# Mutating a nanobody against an anti-sigma factor antagonist

Target, an anti-sigma factor antagonist from Pseudonocardiaceae (possibly one domain of it): MTAADVVVHAQGSTIEIRLSGEIDLSNSDAVREKIFASISNHLVAVTLDLSEVSYIDSAGLRVLFALTERLRLLQTKCTMIAPPGSPTRRVLEMTGMNSVAELKP

Starting nanobody, numbered sequentially rather than by an antibody scheme: EVQLVESGGGLVQPGGSLTLSCAASGFTISSKIMAWYRQAPGKKRELVAFIDPEGFTRYMDSVKGRFTISRDNAKNSVYLQMNSLRAEDTAVYYCAAFDLRGNRFSWGQGTLVTVSS

Backbone model:
């Protein structure tokens, strides 16, 4: 199973979720479960930090889009951090993630 | 030489349908995310739809339920079925391919779709 870490830091009605490592089909269900376990209906904002993600495939993209849909239904702001020029940032931009989440450096 | 060649554009009345095709040569699409973008006069190029190697698709909101992206790895081609066309769908449509490591992003020359009565 490909290695990835999910670290959650909560501050009142906001949370920051930091992903690191590689996300692919072998671990995407586990990553999804950890992320979604941290999402409650009282949150006003979620920040997903992808700056330490070295690889994300289509399975990982599906997790990210599922998160954006969940947060949209909860009327919760979704922000994703990905460094400009990184492979992760390019994939997010090419797949239209900026239409459903705010992308920050 | 890596190429993407779009075809199938044309003039169509509102409510009509077109199927766009994109044939790839010089590489195989089986491991790529394939996408359609469009650019209307005076506007930025925008993502219309993408399909990943395993068949996951997403669409911009304005085309959901009207457009369908599909891939045929055996023919090394990707398609966009466009139904219930509207005047605002008028644009040059571009096929694109990219891998998940961001190594290459190729564009075709585009195929014009004009929706006009």
């Amino acid at each position: 199973m490909t290695a990835a870490d999910v670290v959650v830091h909560a501050q009142g009605s906001t949370i920051e979720i930091r992903l690191s490592g590689e996300i692919d089909l072998s671990n995407s269900d586990a990553v999804r479960e950890k992320i979604f376990a941290s999402i409650s209906n009282h949150l006003v904002a979620v920040t997903l930090d992808l700056s330490e993600v070295s690889y994300i495939d289509s399975a990982g993209l599906r997790v990210l889009f599922a998160l954006t849909e969940r947060l949209r239904l909860l009327q919760t702001k979704c922000t994703m951090i990905a460094p400009p020029g990184s492979p992760t940032r390019r994939v997010l931009e090419m797949t239209g993630m900026n239409s459903v989440a705010e992308l920050k450096p | 030489e890596v190429q993407l060649v779009e075809s199938g554009g044309g003039l169509v009345q509102p409510g009509g349908s077109l199927t766009l095709s994109c044939a790839a040569s010089g590489f195989t699409i089986s491991s790529k995310i394939m996408a359609w973008y469009r650019q209307a006069p005076g506007k930025k190029r925008e993502l219309v739809a993408f399909i990943d190697p395993e068949g996951f698709t997403r669409y911009m909101d304005s085309v959901k339920g009207r457009f369908t992206i599909s891939r045929d790895n055996a023919k090394n081609s990707v398609y966009l079925q466009m139904n219930s066309l509207r005047a605002e769908d008028t644009a040059v449509y571009y096929c694109a391919a990219f891998d998940l490591r961001g190594n290459r992003f190729s564009w075709g020359q585009g195929t014009l779709v004009t929706v006009s009565s």

All structures and outcomes described here were computed, not measured.

## Variant 1: Phe56Glu

The first variant, Phe56Glu, was predicted to bind more weakly than the starting design, which remained the current lead. In the binder's CDR2 loop, Phe56 had rested against target Arg62 and Phe65. Glutamate kept only the Arg62 contact, while binder Glu54 gained a hydrogen bond to target Ser58. An acid beside an arginine looks attractive, but no salt bridge formed, and losing the aromatic contact probably outweighed any gain.

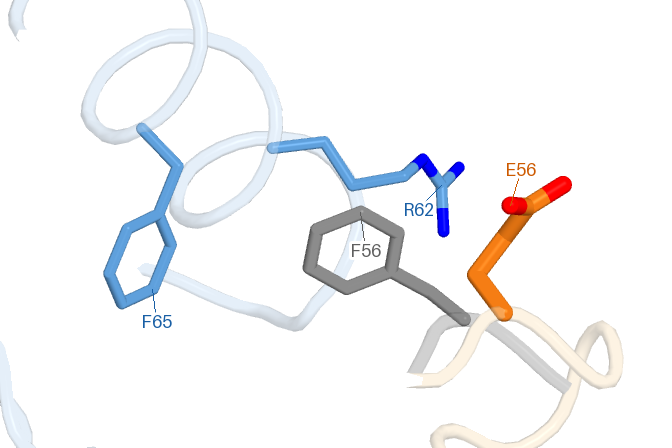
Phe56Glu, with the old side chain in gray, the new one in orange, and target Arg62 and Phe65 in blue. Only one of the repeated predictions is pictured each time, with dashes for its possible hydrogen bonds; a bond that most other predictions lack is treated as absent in the text.

## Variant 2: Asp52Asn

With Asp52Asn in place, predicted binding was far weaker than for the current lead. Asp52, in CDR2, had made a hydrogen bond to target Ser58 and a salt bridge to target Arg62. Asparagine still touched Ser58 but made neither bond, and a new hydrogen bond from binder Glu54 to that serine did not compensate. Because asparagine is nearly the same size as aspartate, the result pointed to the charged group as the important feature.

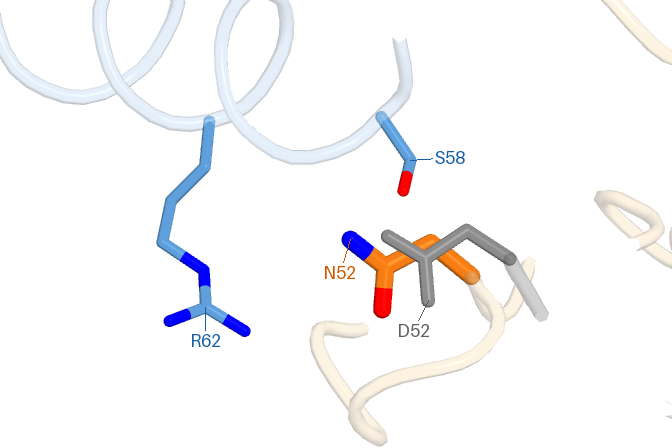
Asp52Asn beside target Ser58 and Arg62.

## Variant 3: Arg58Glu

Arg58Glu left the current lead as the better predicted binder. Both side chains at this CDR2 position lay against target Phe65, so the contacts did not explain the loss. Reversing the charge may have had a longer-range cost.

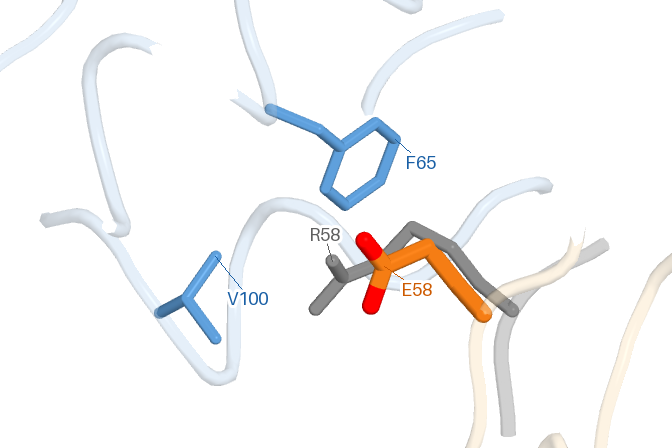
Arg58Glu with target Phe65 and Val100.

## Variant 4: Phe98Leu

The Phe98Leu variant was predicted to bind more strongly and became the current lead. In CDR3, Phe98 had touched target Met94 and Thr95, whereas the smaller leucine reached only Met94. New contacts appeared elsewhere: binder Ile33 met target Ser58, binder Arg101 formed a salt bridge with target Glu22, and binder Asn103 met target Pro87. Removing the ring may have let the surrounding loops settle more closely onto the target.

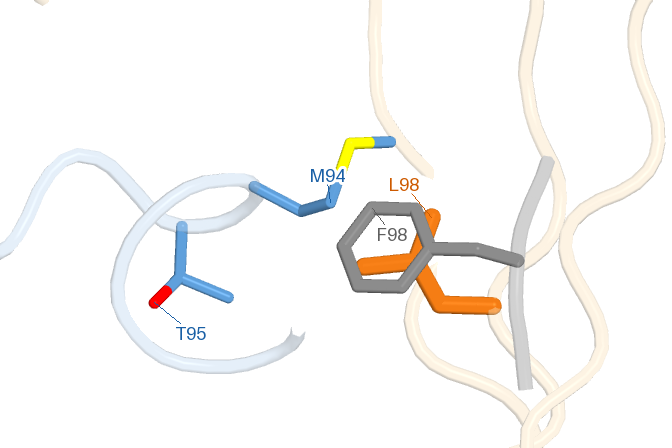
Phe98Leu next to target Met94 and Thr95.

## Variant 5: Phe56Trp

With Phe56Trp added, modelled binding was stronger, and the current lead now carried both Leu98 and Trp56. In the previous lead, binder Phe56 had contacted only target Arg62. Tryptophan spanned Leu61, Arg62 and Phe65 on the target helix, and binder Asp52 regained its hydrogen bond to target Ser58. A broad aromatic face seemed to suit this patch, consistent with the earlier loss on introducing glutamate.

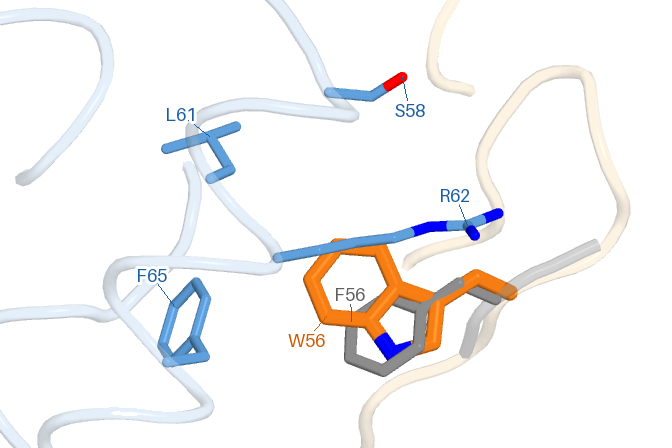
Phe56Trp alongside target Ser58, Leu61, Arg62 and Phe65.

## Variant 6: Arg101Met

Adopting Arg101Met would have weakened predicted binding, so the current lead stayed. Arg101, in CDR3, had leaned on target Tyr55 while pairing with target Glu22. Methionine, which resembles the nonpolar stem of arginine, preserved the tyrosine contact but could not form the salt bridge. The missing charge pair was the likely cost.

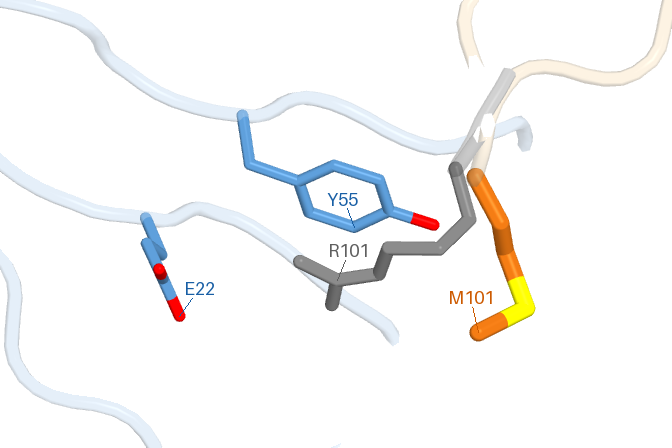
Arg101Met near target Glu22 and Tyr55.

## Variant 7: Ser31Asp

The Ser31Asp variant was predicted to bind about as strongly as the current lead and was not kept. Neither residue at this CDR1 position made a persistent contact with the target, which probably explained why the added charge mattered so little.

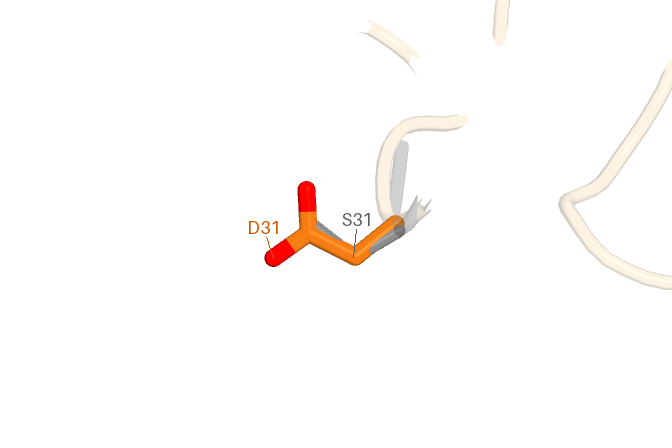
Ser31Asp, with no target residue close enough to be drawn.

## Variant 8: Arg58Ile/Leu100Met/Arg101Val

With Arg58Ile/Leu100Met/Arg101Val in place, computed binding was far weaker than for the current lead. Binder Ile58 still touched target Phe65, and in CDR3 Met100 retained leucine's contacts with target Asp57 and Val91. The short Val101, however, lost both target Glu22 and Tyr55, and binder Phe105 came away from target Arg90. Position 101 was the most visible suspect, but the effects of the three mutations could not be separated.

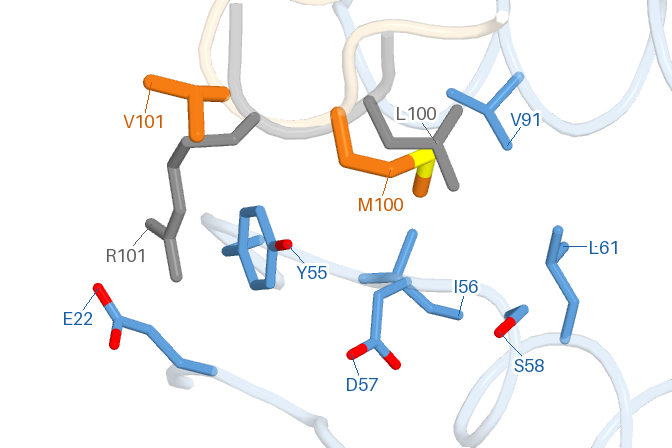
Leu100Met and Arg101Val among target residues including Glu22, Tyr55, Asp57 and Val91.

## Variant 9: Glu54Asp

Glu54Asp roughly matched the current lead in predicted binding and was not carried forward. Glu54, in CDR2, had only grazed target Arg62, while the shorter aspartate formed a salt bridge with it. A new salt bridge need not bring a net gain, since charged groups give up favorable interactions with water when they pair. That trade may have applied here.

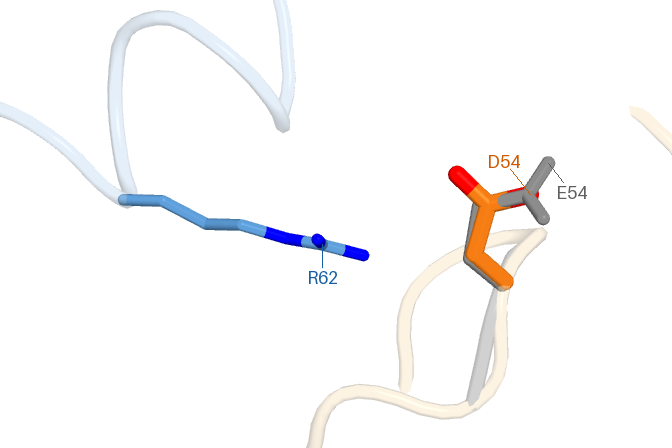
Glu54Asp beside target Arg62.

## Variant 10: Pro53Asn/Arg101Gln/Asn103Trp

The Pro53Asn/Arg101Gln/Asn103Trp variant was predicted to bind more weakly than the current lead. In CDR2, Asn53 made a hydrogen bond to target Ser58, which proline had hardly reached. In CDR3, Trp103 extended the contact with target Pro87 to include Tyr55, Thr88 and Val91. Binder Gln101 hydrogen-bonded to target Tyr55 but gave up the Glu22 salt bridge. That loss may have outweighed the added contacts, although either of the other mutations could also have hurt.

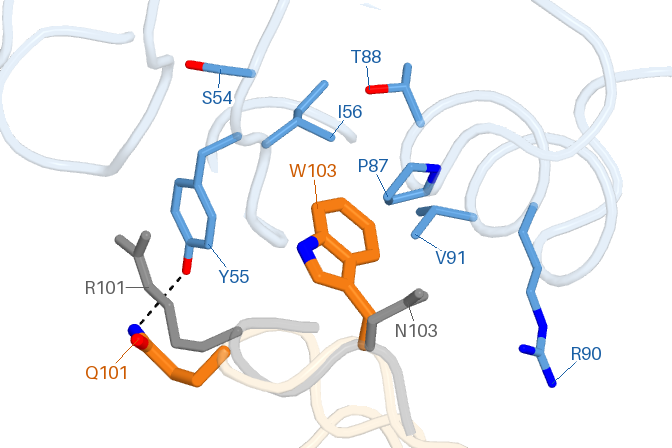
Asn103Trp and Arg101Gln with target residues including Tyr55, Pro87, Thr88 and Val91.

## Variant 11: Pro53Ser

With Pro53Ser in place, expected binding was about the same, and the current lead was retained. Binder Pro53 had just brushed target Ser58, and serine made no lasting contact. Neither that light touch nor proline's rigid backbone appeared essential.

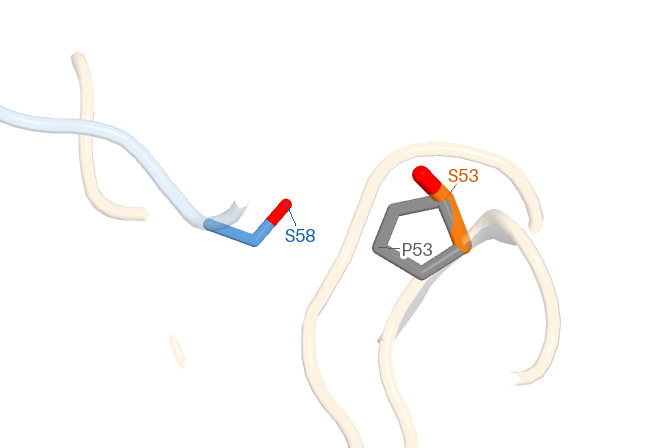
Pro53Ser near target Ser58.

## Variant 12: Arg101Tyr

Arg101Tyr left the current lead ahead in predicted binding. The new ring lay against target Tyr55, but the salt bridge to target Glu22 disappeared. As with methionine, keeping the tyrosine contact was not enough, strengthening the inference that binder position 101 needed its positive charge.

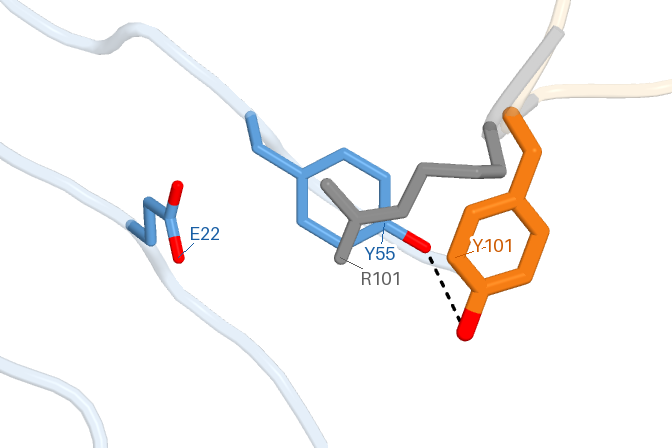
Arg101Tyr with target Glu22 and Tyr55.

## Variant 13: Leu100Gln

The Leu100Gln variant was computed to bind more weakly than the current lead. Binder Leu100 had sat against target Asp57 and Val91, and glutamine kept only Asp57. A polar amide is a poor partner for valine's methyl groups, so lost hydrophobic contact was a plausible cause.

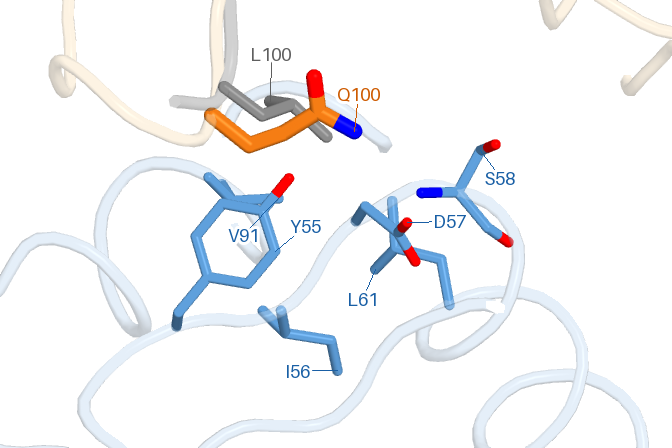
Leu100Gln among target residues including Asp57, Leu61 and Val91.

## Variant 14: Asp52Trp

With Asp52Trp in place, predicted binding was weaker than for the current lead. Tryptophan hydrogen-bonded to the backbone of target Ser58 and touched Ser58, Arg62 and Phe65, but lacked aspartate's salt bridge.

Its neighbors adjusted. Binder Pro53 met target Ser58, binder Glu54 paired with target Arg62, and binder Arg58 hydrogen-bonded to the backbone of target Thr95. Meanwhile, binder Tyr37, Leu47 and Phe50 lost their packing against target Met94, Thr95 and Phe65, respectively. The bulky ring appeared to gain local contacts at the expense of the wider fit.

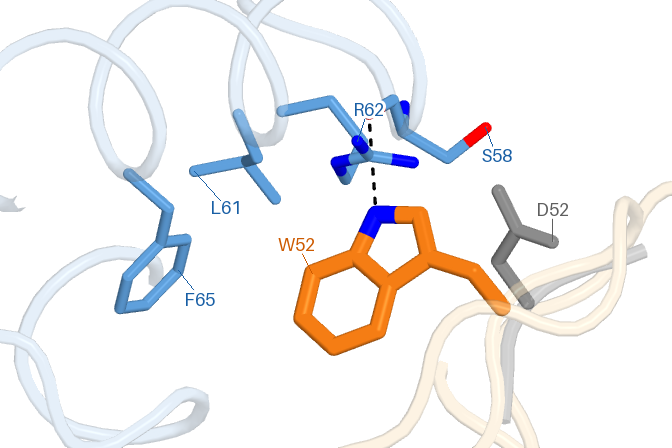
Asp52Trp alongside target Ser58, Leu61, Arg62 and Phe65.

## Variant 15: Asp52Asn

Asp52Asn, this time on the design carrying Leu98 and Trp56, left the current lead as the better predicted binder. Asparagine lost the hydrogen bond to target Ser58 and the salt bridge to target Arg62, retaining only a faint touch on the serine. The penalty was less severe than in the starting design, but again suggested a preference for a small, charged side chain.

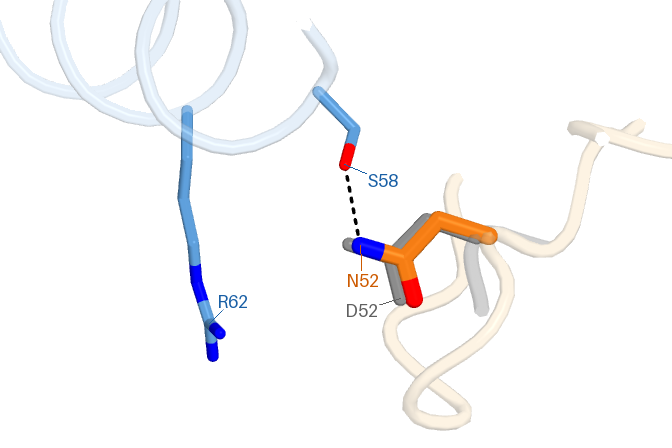
Asp52Asn with target Ser58 and Arg62.

## Variant 16: Ile29Val/Trp56Phe/Asn103Asp

The Ile29Val/Trp56Phe/Asn103Asp variant was predicted to bind far more weakly than the current lead. Position 29, in CDR1, had no stable target contact before or after. Returning binder position 56 to phenylalanine gave up target Leu61 and Phe65, while binder Asp103 stayed against target Pro87 and added a salt bridge to target Arg90.

Elsewhere, binder Asp52 lost its hydrogen bond to target Ser58, binder Arg101 its salt bridge to target Glu22, and binder Phe105 its contact with target Arg90. Given the earlier Phe56Trp result, the reversal probably contributed, but it could not be assigned the whole loss.

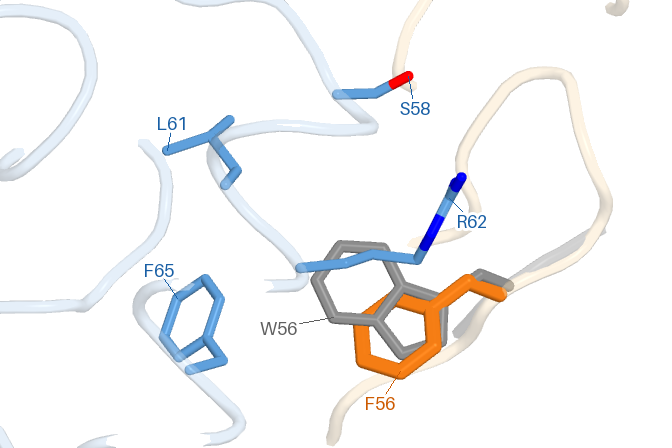
Trp56Phe beside target Ser58, Leu61, Arg62 and Phe65.

## Variant 17: Phe50Pro/Arg58His/Asn103Val

With Phe50Pro/Arg58His/Asn103Val in place, modelled binding was far weaker than for the current lead. In CDR2, Pro50 kept target Thr95 but lost target Phe65, which His58 still touched. Binder Val103 reached target Arg90 as well as Pro87.

The changes spread. Binder Ile33 shifted from target Ser58 to Thr95, and binder Leu47 and Leu98 picked up target Gly96 and Val91, respectively. Binder Trp56 lost target Leu61, and binder Trp107 lost target Met94. Proline removes both the aromatic ring and a backbone hydrogen-bond donor, so it may have disturbed the binding surface, though no variant tested it alone.

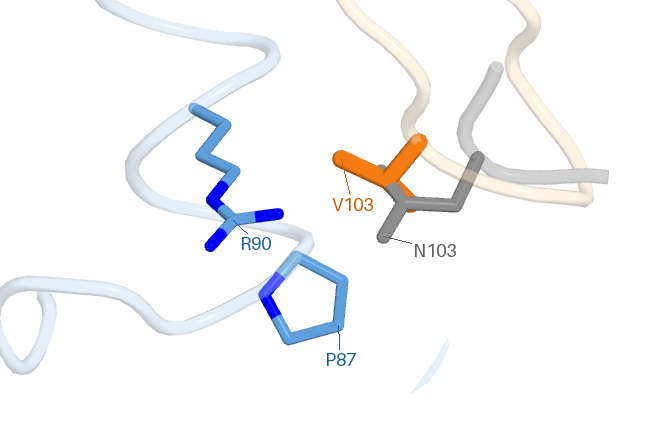
Asn103Val next to target Pro87 and Arg90.

## Variant 18: Lys32Tyr/Ile33Leu/Gly102Arg

Lys32Tyr/Ile33Leu/Gly102Arg outperformed the current lead in predicted binding and replaced it. Positions 32 in CDR1 and 102 in CDR3 made no consistent target contact before or after. Binder Ile33 had rested on target Ser58, whereas leucine only skimmed Ser58, Leu61 and Thr95.

The clearest gain was at the binder's unchanged Asn103, which formed hydrogen bonds to target Arg90 and the backbone of target Pro87. The mutations may have helped indirectly by repositioning CDR3, and none could be credited individually.

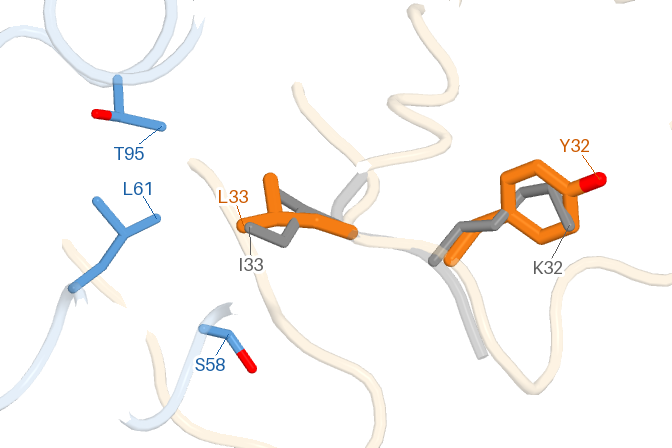
Ile33Leu and Lys32Tyr with target Ser58, Leu61 and Thr95.

## The final design

The best design overall carried Lys32Tyr/Ile33Leu/Phe56Trp/Phe98Leu/Gly102Arg: EVQLVESGGGLVQPGGSLTLSCAASGFTISSYLMAWYRQAPGKKRELVAFIDPEGWTRYMDSVKGRFTISRDNAKNSVYLQMNSLRAEDTAVYYCAALDLRRNRFSWGQGTLVTVSS

It was predicted to bind far more strongly than the starting nanobody, and its interface was modelled with confidence.

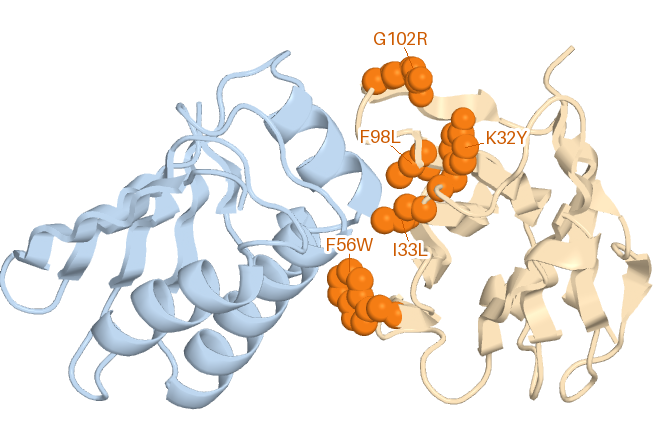
The whole final complex, with the target in pale blue, the binder in pale orange, and side chains that differ from the start as orange spheres.

## What this target wants from a binder

Along the target helix bearing Ser58, Leu61, Arg62 and Phe65, the predictions favored a large aromatic at binder position 56 and aspartate at 52. Asp52 kept its hydrogen bond to Ser58 in the final model, although its earlier salt bridge was no longer evident. Binder Phe50 and Arg58 also covered target Phe65, and glutamate was disfavored at binder positions 56 and 58.

In CDR3, the predictions favored hydrophobic Leu100 against target Val91, and Arg101, which could engage both target Glu22 and Tyr55. Every variant that replaced this arginine fared worse. Leucine was preferred to phenylalanine at binder position 98. Binder Asn103 supplied hydrogen bonds to target Pro87 and Arg90, though it was never mutated alone. Around target Met94 and Thr95, binder Tyr37, Leu47, Phe105 and Trp107 provided a largely nonpolar surface whose alternatives went untested.

Binder positions 31, 53 and 54 tolerated the single mutations tried. The predictions argued against neutralizing Asp52 or Arg101, putting bulk at 52 or making 100 polar. They favored changes that preserved the fit of the whole interface over those that merely added contacts at one position.